The site on this reverse transcriptase-like protein from Betaproteobacteria posed a problem of mixed chemistry. Its helices offered a nonpolar patch rich in alanine, whose small side chain gives a partner little to grip, while acidic and basic residues lay around it. A binder had to cover the patch without stranding those charges. All structures and binding effects described here were computed, not measured, and may be mistaken.

Target sequence: MQATIPPTRCCEAWVDGTALPNPGRMSIGLVLLAPDGTRQEISRRLGRSGCNNEAEACAIAAALAVAEAAGWRRILIRSDSRFAVDCLNGRDDTATPHLARLLADIRRTMADFESAGVIWLPRHRNHDADRLARAAQGLPPKTDARRK

Starting nanobody: QVQLVESGGGSVQAGGSLRLSCAASGSISSIKIMGWFRQAPGKEREGVAALNAEINVIYYANSVKGRFTVSLDNAKNTVYLQMNSLKPEDTALYYCAASVRPFVSLSRPEYYDYWGQGTQVTVSA

Here is the predicted structure of the unmutated complex.
């Protein structure tokens, strides 16, 4: 029988960012699952304006910030933004200077983790994060015609 | 043009407490993060604690968790660092810092745009 080392903690996050109107006021919605199964929801207006792509990147950055503050060294983030996911995985870029700077800061923050990843998921599988982002602006959940 | 002024440093015996203050003035509406860093003689500057006011998240270095607490007085634009159970290893020049960048890491001092002059904390054995 050997003494066990505690398993490496891994956080999972589902994120969404929106600007309403676009461009306009940005808000984010996050669902985080701690490695022990504890669920946390965040619904927040960012107090500044931008475009949808910036709001989506901010949602990813916020998930990293929460995980870092919680001391979680491993995180997997799911986003329905092909733009943000492709940029952060080296498959795309942007010529917009402030957005490129934000994405570069996100990549540097990810490098400080033991393991940090961002993967894409379809919008219809990201409803909780979308609801949270819209709720931050006082809006009801969107109706998804494909999910009747 | 942000100015940061630290105060509250001093000397204390191990196990004691000190409260540092950082008053911010100038173009403070642009600040997204306020943090505390420290530098001991012969060592690199290290992050101690930070507050991301945009999403209401507080970061602590592992070495100070449970002993140090950050708080904010919005009316005075002042961030506090309450330091309890002080150890000789906490002896350092403590700096207040601020960033206009959203979502920057405590481990990256290069992300912080404004710095105070520092206040000395000395903890004797």
């Amino acid at each position: 029988m050997q003494a066990t080392i505690p398993p490496t903690r891994c956080c999972e996050a589902w994120v969404d960012g929106t600007a309403l109107p676009n461009p306009g006021r940005m808000s984010i919605g996050l669902v985080l699952l701690a490695p022990d199964g504890t669920r946390q929801e965040i619904s927040r207006r960012l107090g500044r304006s931008g475009c949808n792509n910036e709001a989506e990147a901010c949602a990813i950055a916020a998930a990293l910030a929460v995980a870092e503050a919680a001391g979680w060294r491993r995180i997997l983030i799911r986003s329905d933004s092909r733009f943000a996911v492709d940029c952060l995985n080296g498959r795309d870029d942007t010529a917009t200077p402030h957005l490129a700077r934000l994405l570069a800061d996100i990549r540097r923050t990810m490098a400080d983790f033991e393991s940090a990843g961002v993967i894409w998921l379809p919008r219809h599988r990201n409803h909780d994060a979308d609801r949270l982002a819209r709720a931050a602006q006082g809006l009801p959940p969107k109706t998804d015609a494909r999910r009747k | 043009q942000v100015q940061l002024v630290e105060s509250g440093g001093g000397s204390v015996q191990a196990g004691g407490s000190l409260r540092l203050s950082c008053a911010a003035s100038g173009s403070i509406s642009s600040i997204k993060i306020m943090g505390w860093f420290r530098q001991a003689p012969g060592k690199e500057r290290e992050g101690v604690a930070a507050l991301n006011a945009e999403i209401n998240v507080i970061y602590y270095a592992n070495s100070v968790k449970g002993r140090f607490t950050v708080s904010l007085d919005n009316a005075k634009n002042t961030v506090y660092l309450q330091m309890n159970s002080l150890k000789p290893e906490d002896t350092a020049l403590y700096y207040c810092a601020a960033s206009v960048r959203p979502f920057v890491s405590l481990s990256r001092p290069e992300y912080y745009d404004y710095w105070g002059q520092g206040t000395q904390v000395t903890v004797s054995a």

Residues are numbered sequentially along each chain, not by an antibody scheme. The nanobody approached mainly through its CDR2 and CDR3 loops. Each design was compared with the parent sequence, the best found up to that point.

The first design, Y59L+R101K, altered CDR2 Tyr59, which lay against target Ala65, Glu68 and Ala69, and CDR3 Arg101, which formed a salt bridge with target Asp105. It was predicted to bind far more weakly. No reliable pose emerged, leaving open whether the lost ring or the altered cation mattered more.

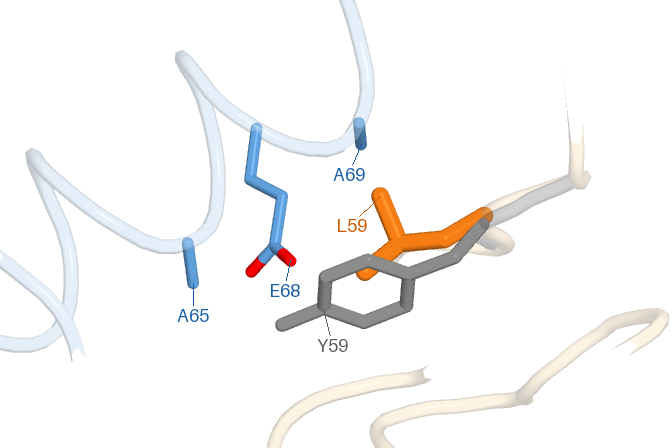
Y59L overlaid on the parent's pose near target Ala65, Glu68 and Ala69, with the old side chain gray, the new orange and target residues blue. Only one of the repeated predictions is pictured each time, with dashes for its possible hydrogen bonds; the discussion ignores those that don't recur across predictions.

In K32T+E54K, CDR1 Lys32 had only grazed target Arg48, whereas CDR2 Glu54 had packed and ion-paired with it. The result was a large predicted loss. Thr32 made no lasting contact, and Lys54 hydrogen-bonded to the backbone of target Leu46. Replacing an acid with a base beside an arginine probably turned attraction into repulsion.

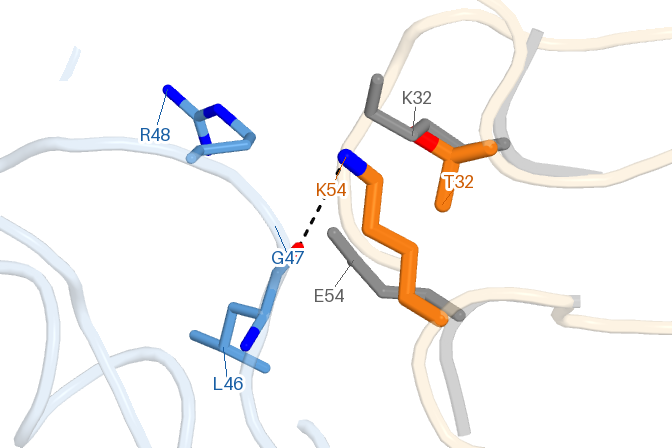
E54K and K32T with target Leu46, Gly47 and Arg48.

F103W+Y111L exchanged two CDR3 aromatics: Phe103, resting on target Cys58, Ala61 and Ala62, and Tyr111, resting on target Arg108. This was a much poorer predicted binder, with no dependable pose. Tryptophan may have been too bulky for the patch, although the loss of Tyr111 could also have contributed.

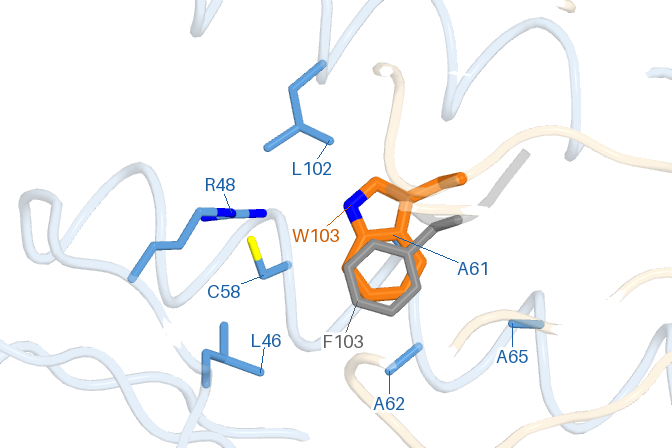
F103W among target residues including Cys58, Ala61 and Ala62.

F103Y+L106I changed the same phenylalanine along with CDR3 Leu106, which had brushed target Glu68. The predicted gain was large, and this became the parent sequence. Tyr103 packed on target Cys58, Ala61 and Leu102 and made a backbone hydrogen bond to Thr109, while Ile106 gained packing and a backbone bond with Glu68. Further backbone bonds linked binder Ala53 and Glu54 to target Arg44, and binder Ser105 to Thr109. Both loops seemed better seated, but neither substitution could be credited alone.

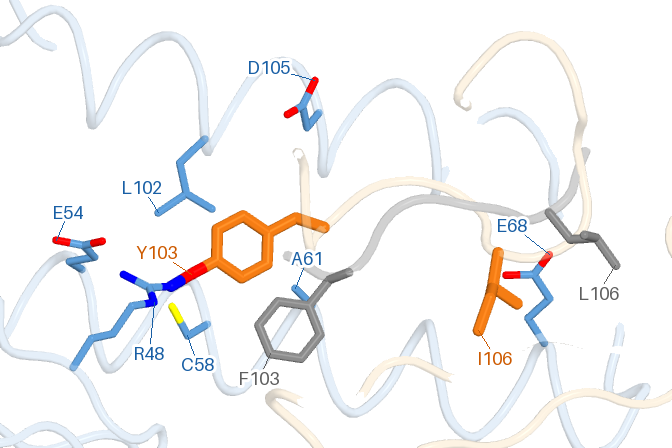
F103Y and L106I with target residues including Cys58, Ala61, Glu68 and Leu102.

V57S+R101L replaced CDR2 Val57, which covered target Ala65 and Val66, and Arg101, which paired with target Asp105 but also sat near the like charge of target Arg108. The pair was predicted to be very harmful, and the complex could not be modelled with confidence. Any relief of repulsion was presumably outweighed by losing nonpolar packing and a salt bridge.

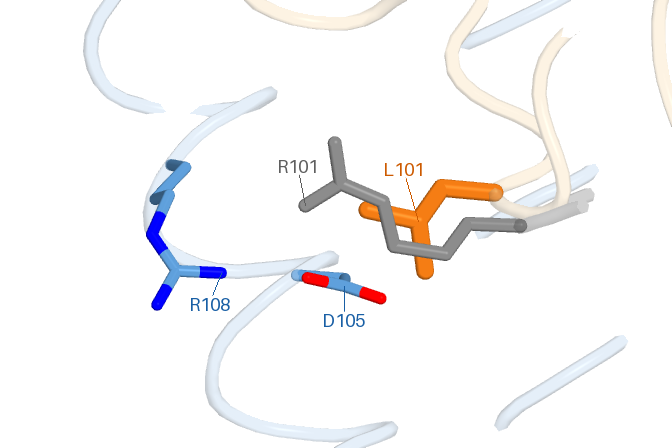
R101L overlaid on the parent's pose beside target Asp105 and Arg108.

Y59D+Y103F put an acid in place of the ring touching target Ala69 and removed the hydroxyl from Tyr103, over Cys58, Ala61 and Leu102. Predicted binding was much weaker, and the pose was uncertain. Aspartate was the likelier cause, since it offered little nonpolar surface and brought negative charge toward target Glu68.

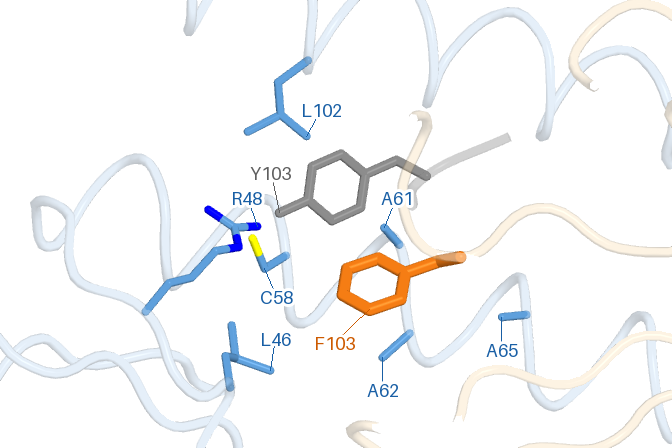
Y103F overlaid on the parent's pose near target Cys58, Ala61 and Leu102.

K32G+I106F combined a change at Lys32, now without a stable target contact, with one at Ile106, which lay on target Glu68. This design was predicted to bind more tightly and became the parent sequence. Gly32 remained out of contact, while Phe106 kept the Glu68 interactions and extended onto target Ala65. The broader nonpolar cover plausibly offset hydrogen bonds lost from binder Ser105 and Ser107, though glycine might have helped indirectly.

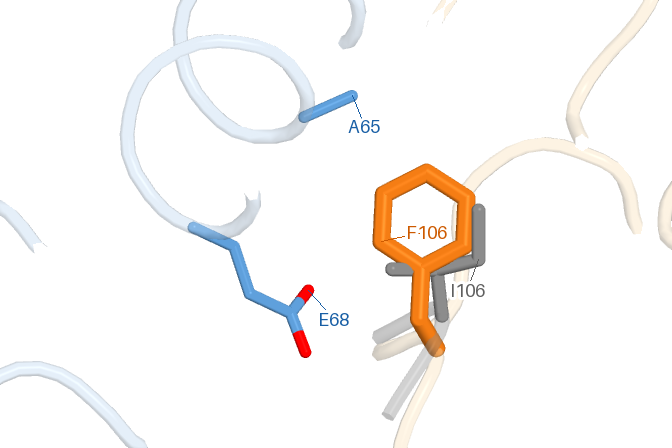
I106F beside target Ala65 and Glu68.

V104N+F106H made two CDR3 residues more polar: Val104, packed against target Asp105, and the new Phe106, against Ala65 and Glu68. A large predicted loss followed. Both replacements kept those contacts, and His106 and binder Ser107 added hydrogen bonds to Glu68, although binder Val57 left target Val66. The new bonds may not have repaid the cost of stripping water from polar groups.

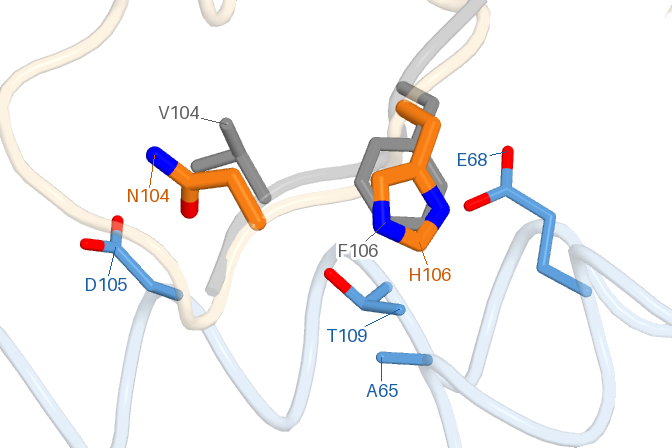
F106H and V104N with target Ala65, Glu68, Asp105 and Thr109.

In P102L+R108K, CDR3 Pro102 had scarcely reached target Arg48, and the binder's Arg108 had paired with target Asp112. The substitutions were predicted to be harmless but were not retained. Lys108 preserved the salt bridge, suggesting that either cation could serve. The new leucine packed on Arg48, while binder Glu54 traded its ion pair there for bonds to the target backbone.

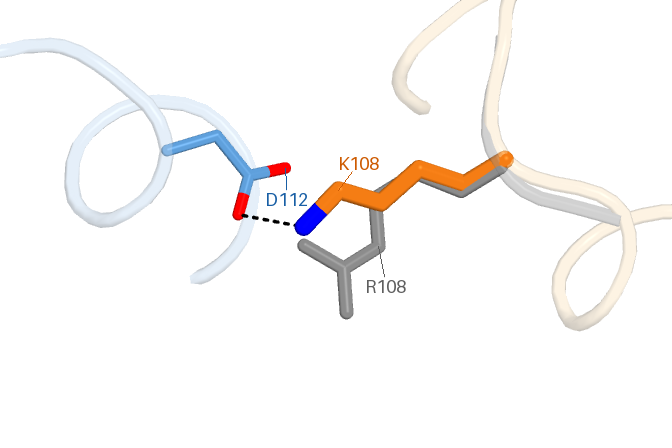
R108K beside target Asp112.

I55T+P102V altered CDR2 Ile55, which sat on target Ala62, and the same lightly engaged proline. It was predicted to bind much more weakly. Thr55 only skimmed target Arg44 and Ala62, and Val102 found no steady partner. The shorter, polar threonine probably left the alanine poorly covered, and removing proline may have loosened the loop.

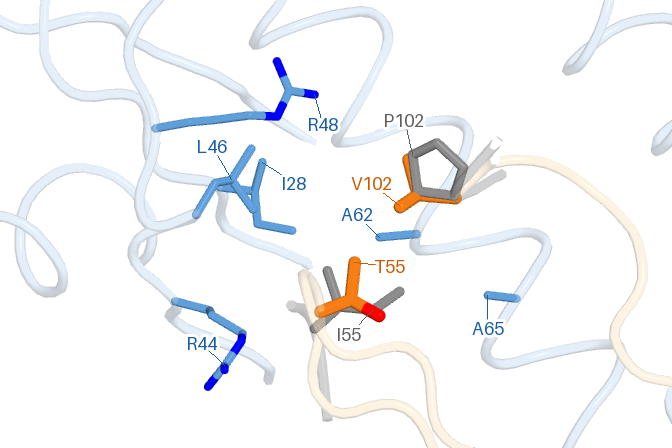
I55T and P102V with target residues including Arg44, Arg48 and Ala62.

E54Y+P102W placed aromatics at Pro102 and at binder Glu54, which had engaged target Arg44, Leu46 and Arg48. The design was a poorer predicted binder. Trp102 packed widely, on target Met26, Leu46, Arg48, Cys58 and Leu102, and Tyr54 hydrogen-bonded to Arg48. However, the salt bridge was gone and binder Tyr103 lost target Leu102 and Thr109, so the added bulk apparently displaced useful interactions.

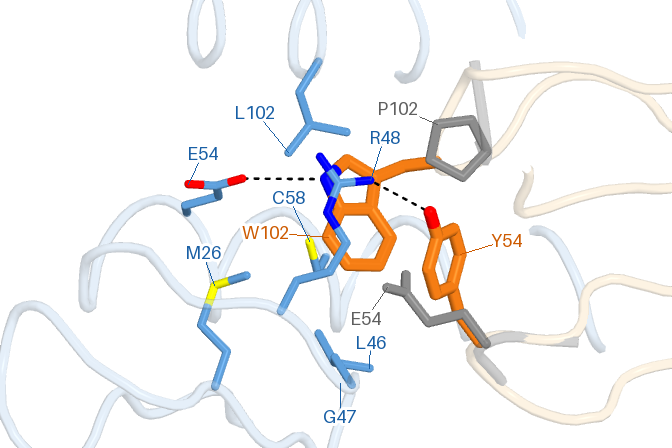
E54Y and P102W with target residues including Met26, Arg48, Cys58 and Leu102.

Y103S+S107E removed the ring over target Cys58, Ala61 and Leu102 and changed CDR3 Ser107, at the fringe of target Glu68. Weaker binding was predicted. Ser103 kept the backbone bond to target Thr109 but none of the packing, and Glu107 put a like charge beside Glu68. Either could have been costly.

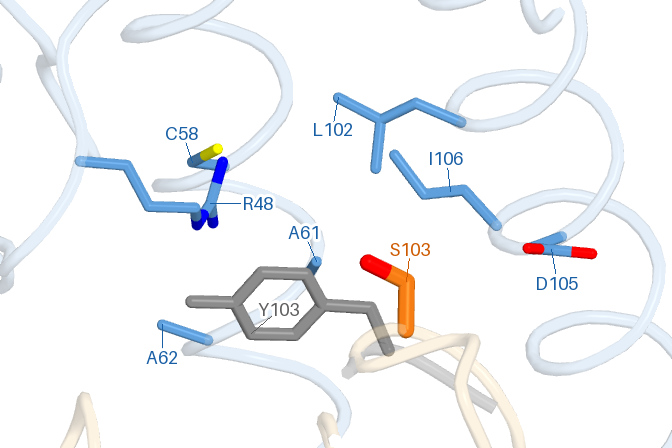
Y103S with target residues including Cys58, Ala61 and Leu102.

F106H+Y111H introduced histidines for Phe106, on target Ala65 and Glu68, and Tyr111, on target Arg108. This was predicted to be harmful. His106 again bonded to Glu68, binder Val57 again left target Val66, and His111 barely reached target Thr109. Two predicted losses involving His106 suggested a preference for a nonpolar ring, though neither isolated it.

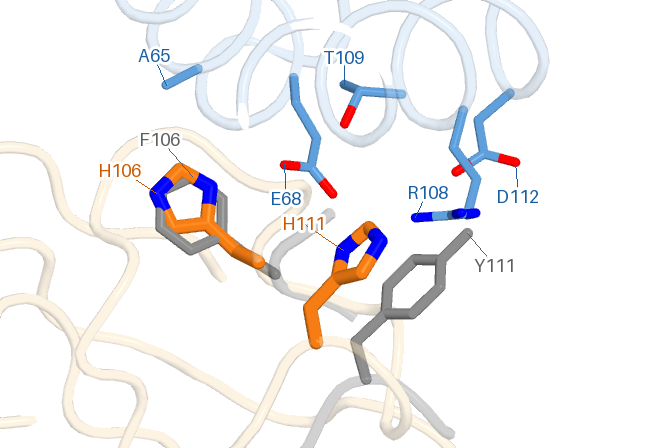
F106H and Y111H with target residues including Ala65, Glu68, Arg108 and Thr109.

A53S+S107D changed CDR2 Ala53, backbone-bonded to target Arg44, and Ser107, marginally touching Glu68. Predicted binding was essentially unchanged, and the parent sequence was kept. Ser53 lost the bond, Asp107 approached Glu68 and Phe106 slipped off target Ala65, perhaps offset by a new bond from binder Ser105 to target Asp112. Tolerance of this acid pointed toward the missing ring as the greater problem in Y103S+S107E.

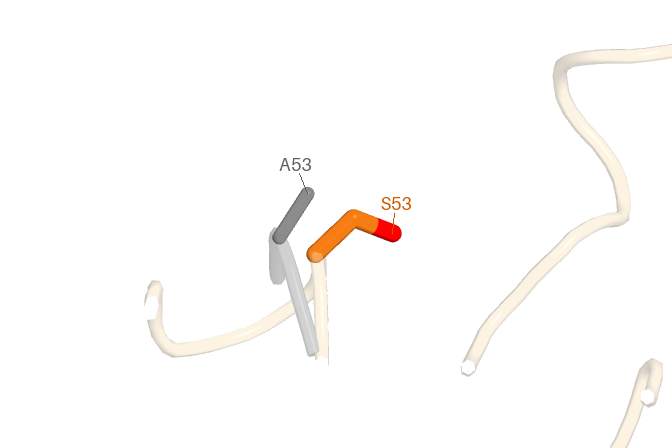
A53S, with no target residue close enough to be drawn.

Y103F+Y111R revisited Tyr103, on target Cys58, Ala61 and Leu102, and Tyr111, on target Arg108. There was no clear predicted gain or loss, so neither was carried forward. Phe103 kept the packing and added target Ala62, though its Thr109 bond disappeared. Arg111 still lay against target Arg108 despite their like charges. The hydroxyl at 103 thus appeared dispensable, strengthening the case against Y59D.

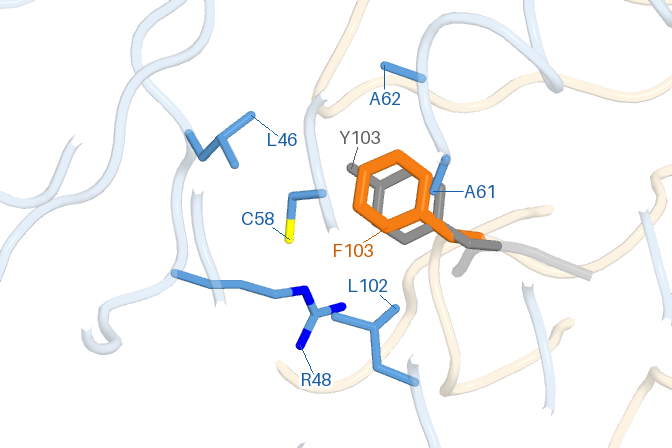
Y103F with target residues including Cys58, Ala61, Ala62 and Leu102.

Y103H+Y111Q replaced the same two tyrosines with smaller polar residues. The design was predicted to bind far more weakly. His103 retained only target Leu102, while Gln111 left target Arg108 and hydrogen-bonded to Asp105. Uncovering Cys58 and Ala61 probably contributed, but the contacts did not explain why this fared worse than the design with Ser103.

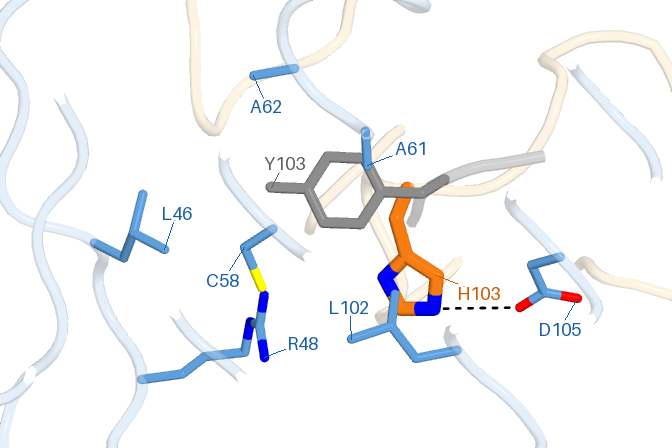
Y103H with target residues including Cys58, Ala61 and Leu102.

In R101K+Y111T, the outgoing residues had supplied the salt bridge to target Asp105 and packing on target Arg108. The outcome was a predicted loss. Lys101 merely brushed target Arg48, Thr111 made no stable contact, and binder Val104 came away from Asp105. Lysine preserved the charge but apparently lacked the reach or geometry of arginine.

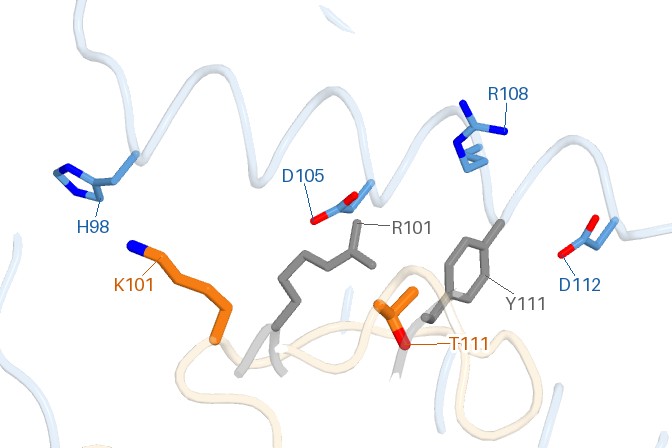
R101K and Y111T with target His98, Asp105, Arg108 and Asp112.

Y59R+R101K paired that substitution at the Asp105 bridge with one at Tyr59, which rested on target Ala69. It was a much poorer predicted binder. Arg59 packed on target Glu68 and Ala69 and ion-paired with Glu68, but Lys101 hardly contacted Asp105 and binder Phe106 left target Ala65. The new salt bridge seemingly could not compensate for these disruptions.

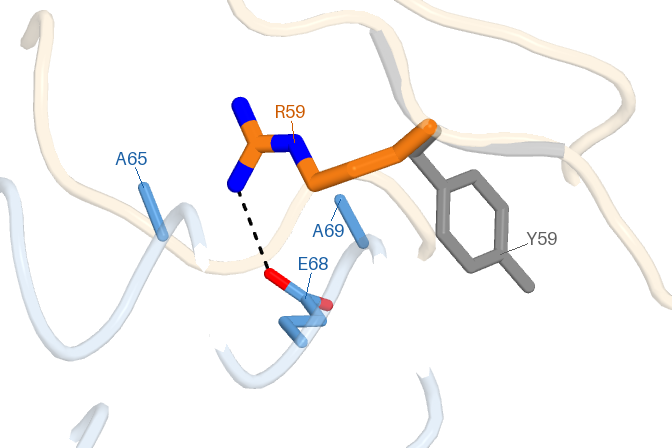
Y59R beside target Ala65, Glu68 and Ala69.

The best design overall was the one produced by K32G+I106F. It differed from the start by K32G+F103Y+L106F and was predicted to bind much more tightly, with a confidently modelled interface.

Final nanobody: QVQLVESGGGSVQAGGSLRLSCAASGSISSIGIMGWFRQAPGKEREGVAALNAEINVIYYANSVKGRFTVSLDNAKNTVYLQMNSLKPEDTALYYCAASVRPYVSFSRPEYYDYWGQGTQVTVSA

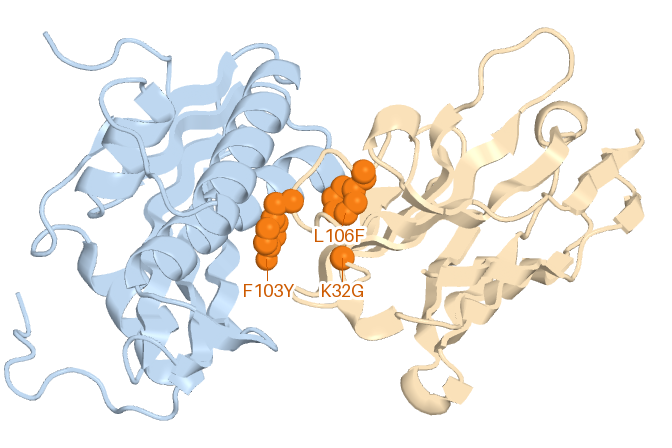
The final complex, with the target pale blue, the binder pale orange and side chains differing from the start as orange spheres.

Because substitutions came in pairs, individual preferences remained inferences. The predictions favored nonpolar cover of the target helices: tyrosine or phenylalanine at binder position 103 over Cys58, Ala61 and Leu102, phenylalanine at 106 over Ala65 and Glu68, and binder Ile55, Val57 and Tyr59 over Ala62, Val66 and Ala69. Around this patch they favored glutamate at binder 54 for target Arg48, arginine at 101 and valine at 104 for target Asp105, either arginine or lysine at 108 for target Asp112, and a large side chain, tyrosine or arginine, at 111 against target Arg108. They disfavored small or polar replacements over the patch, tryptophan at 102 or 103, lysine at 54 or 101, and new polar contacts obtained at the expense of existing packing.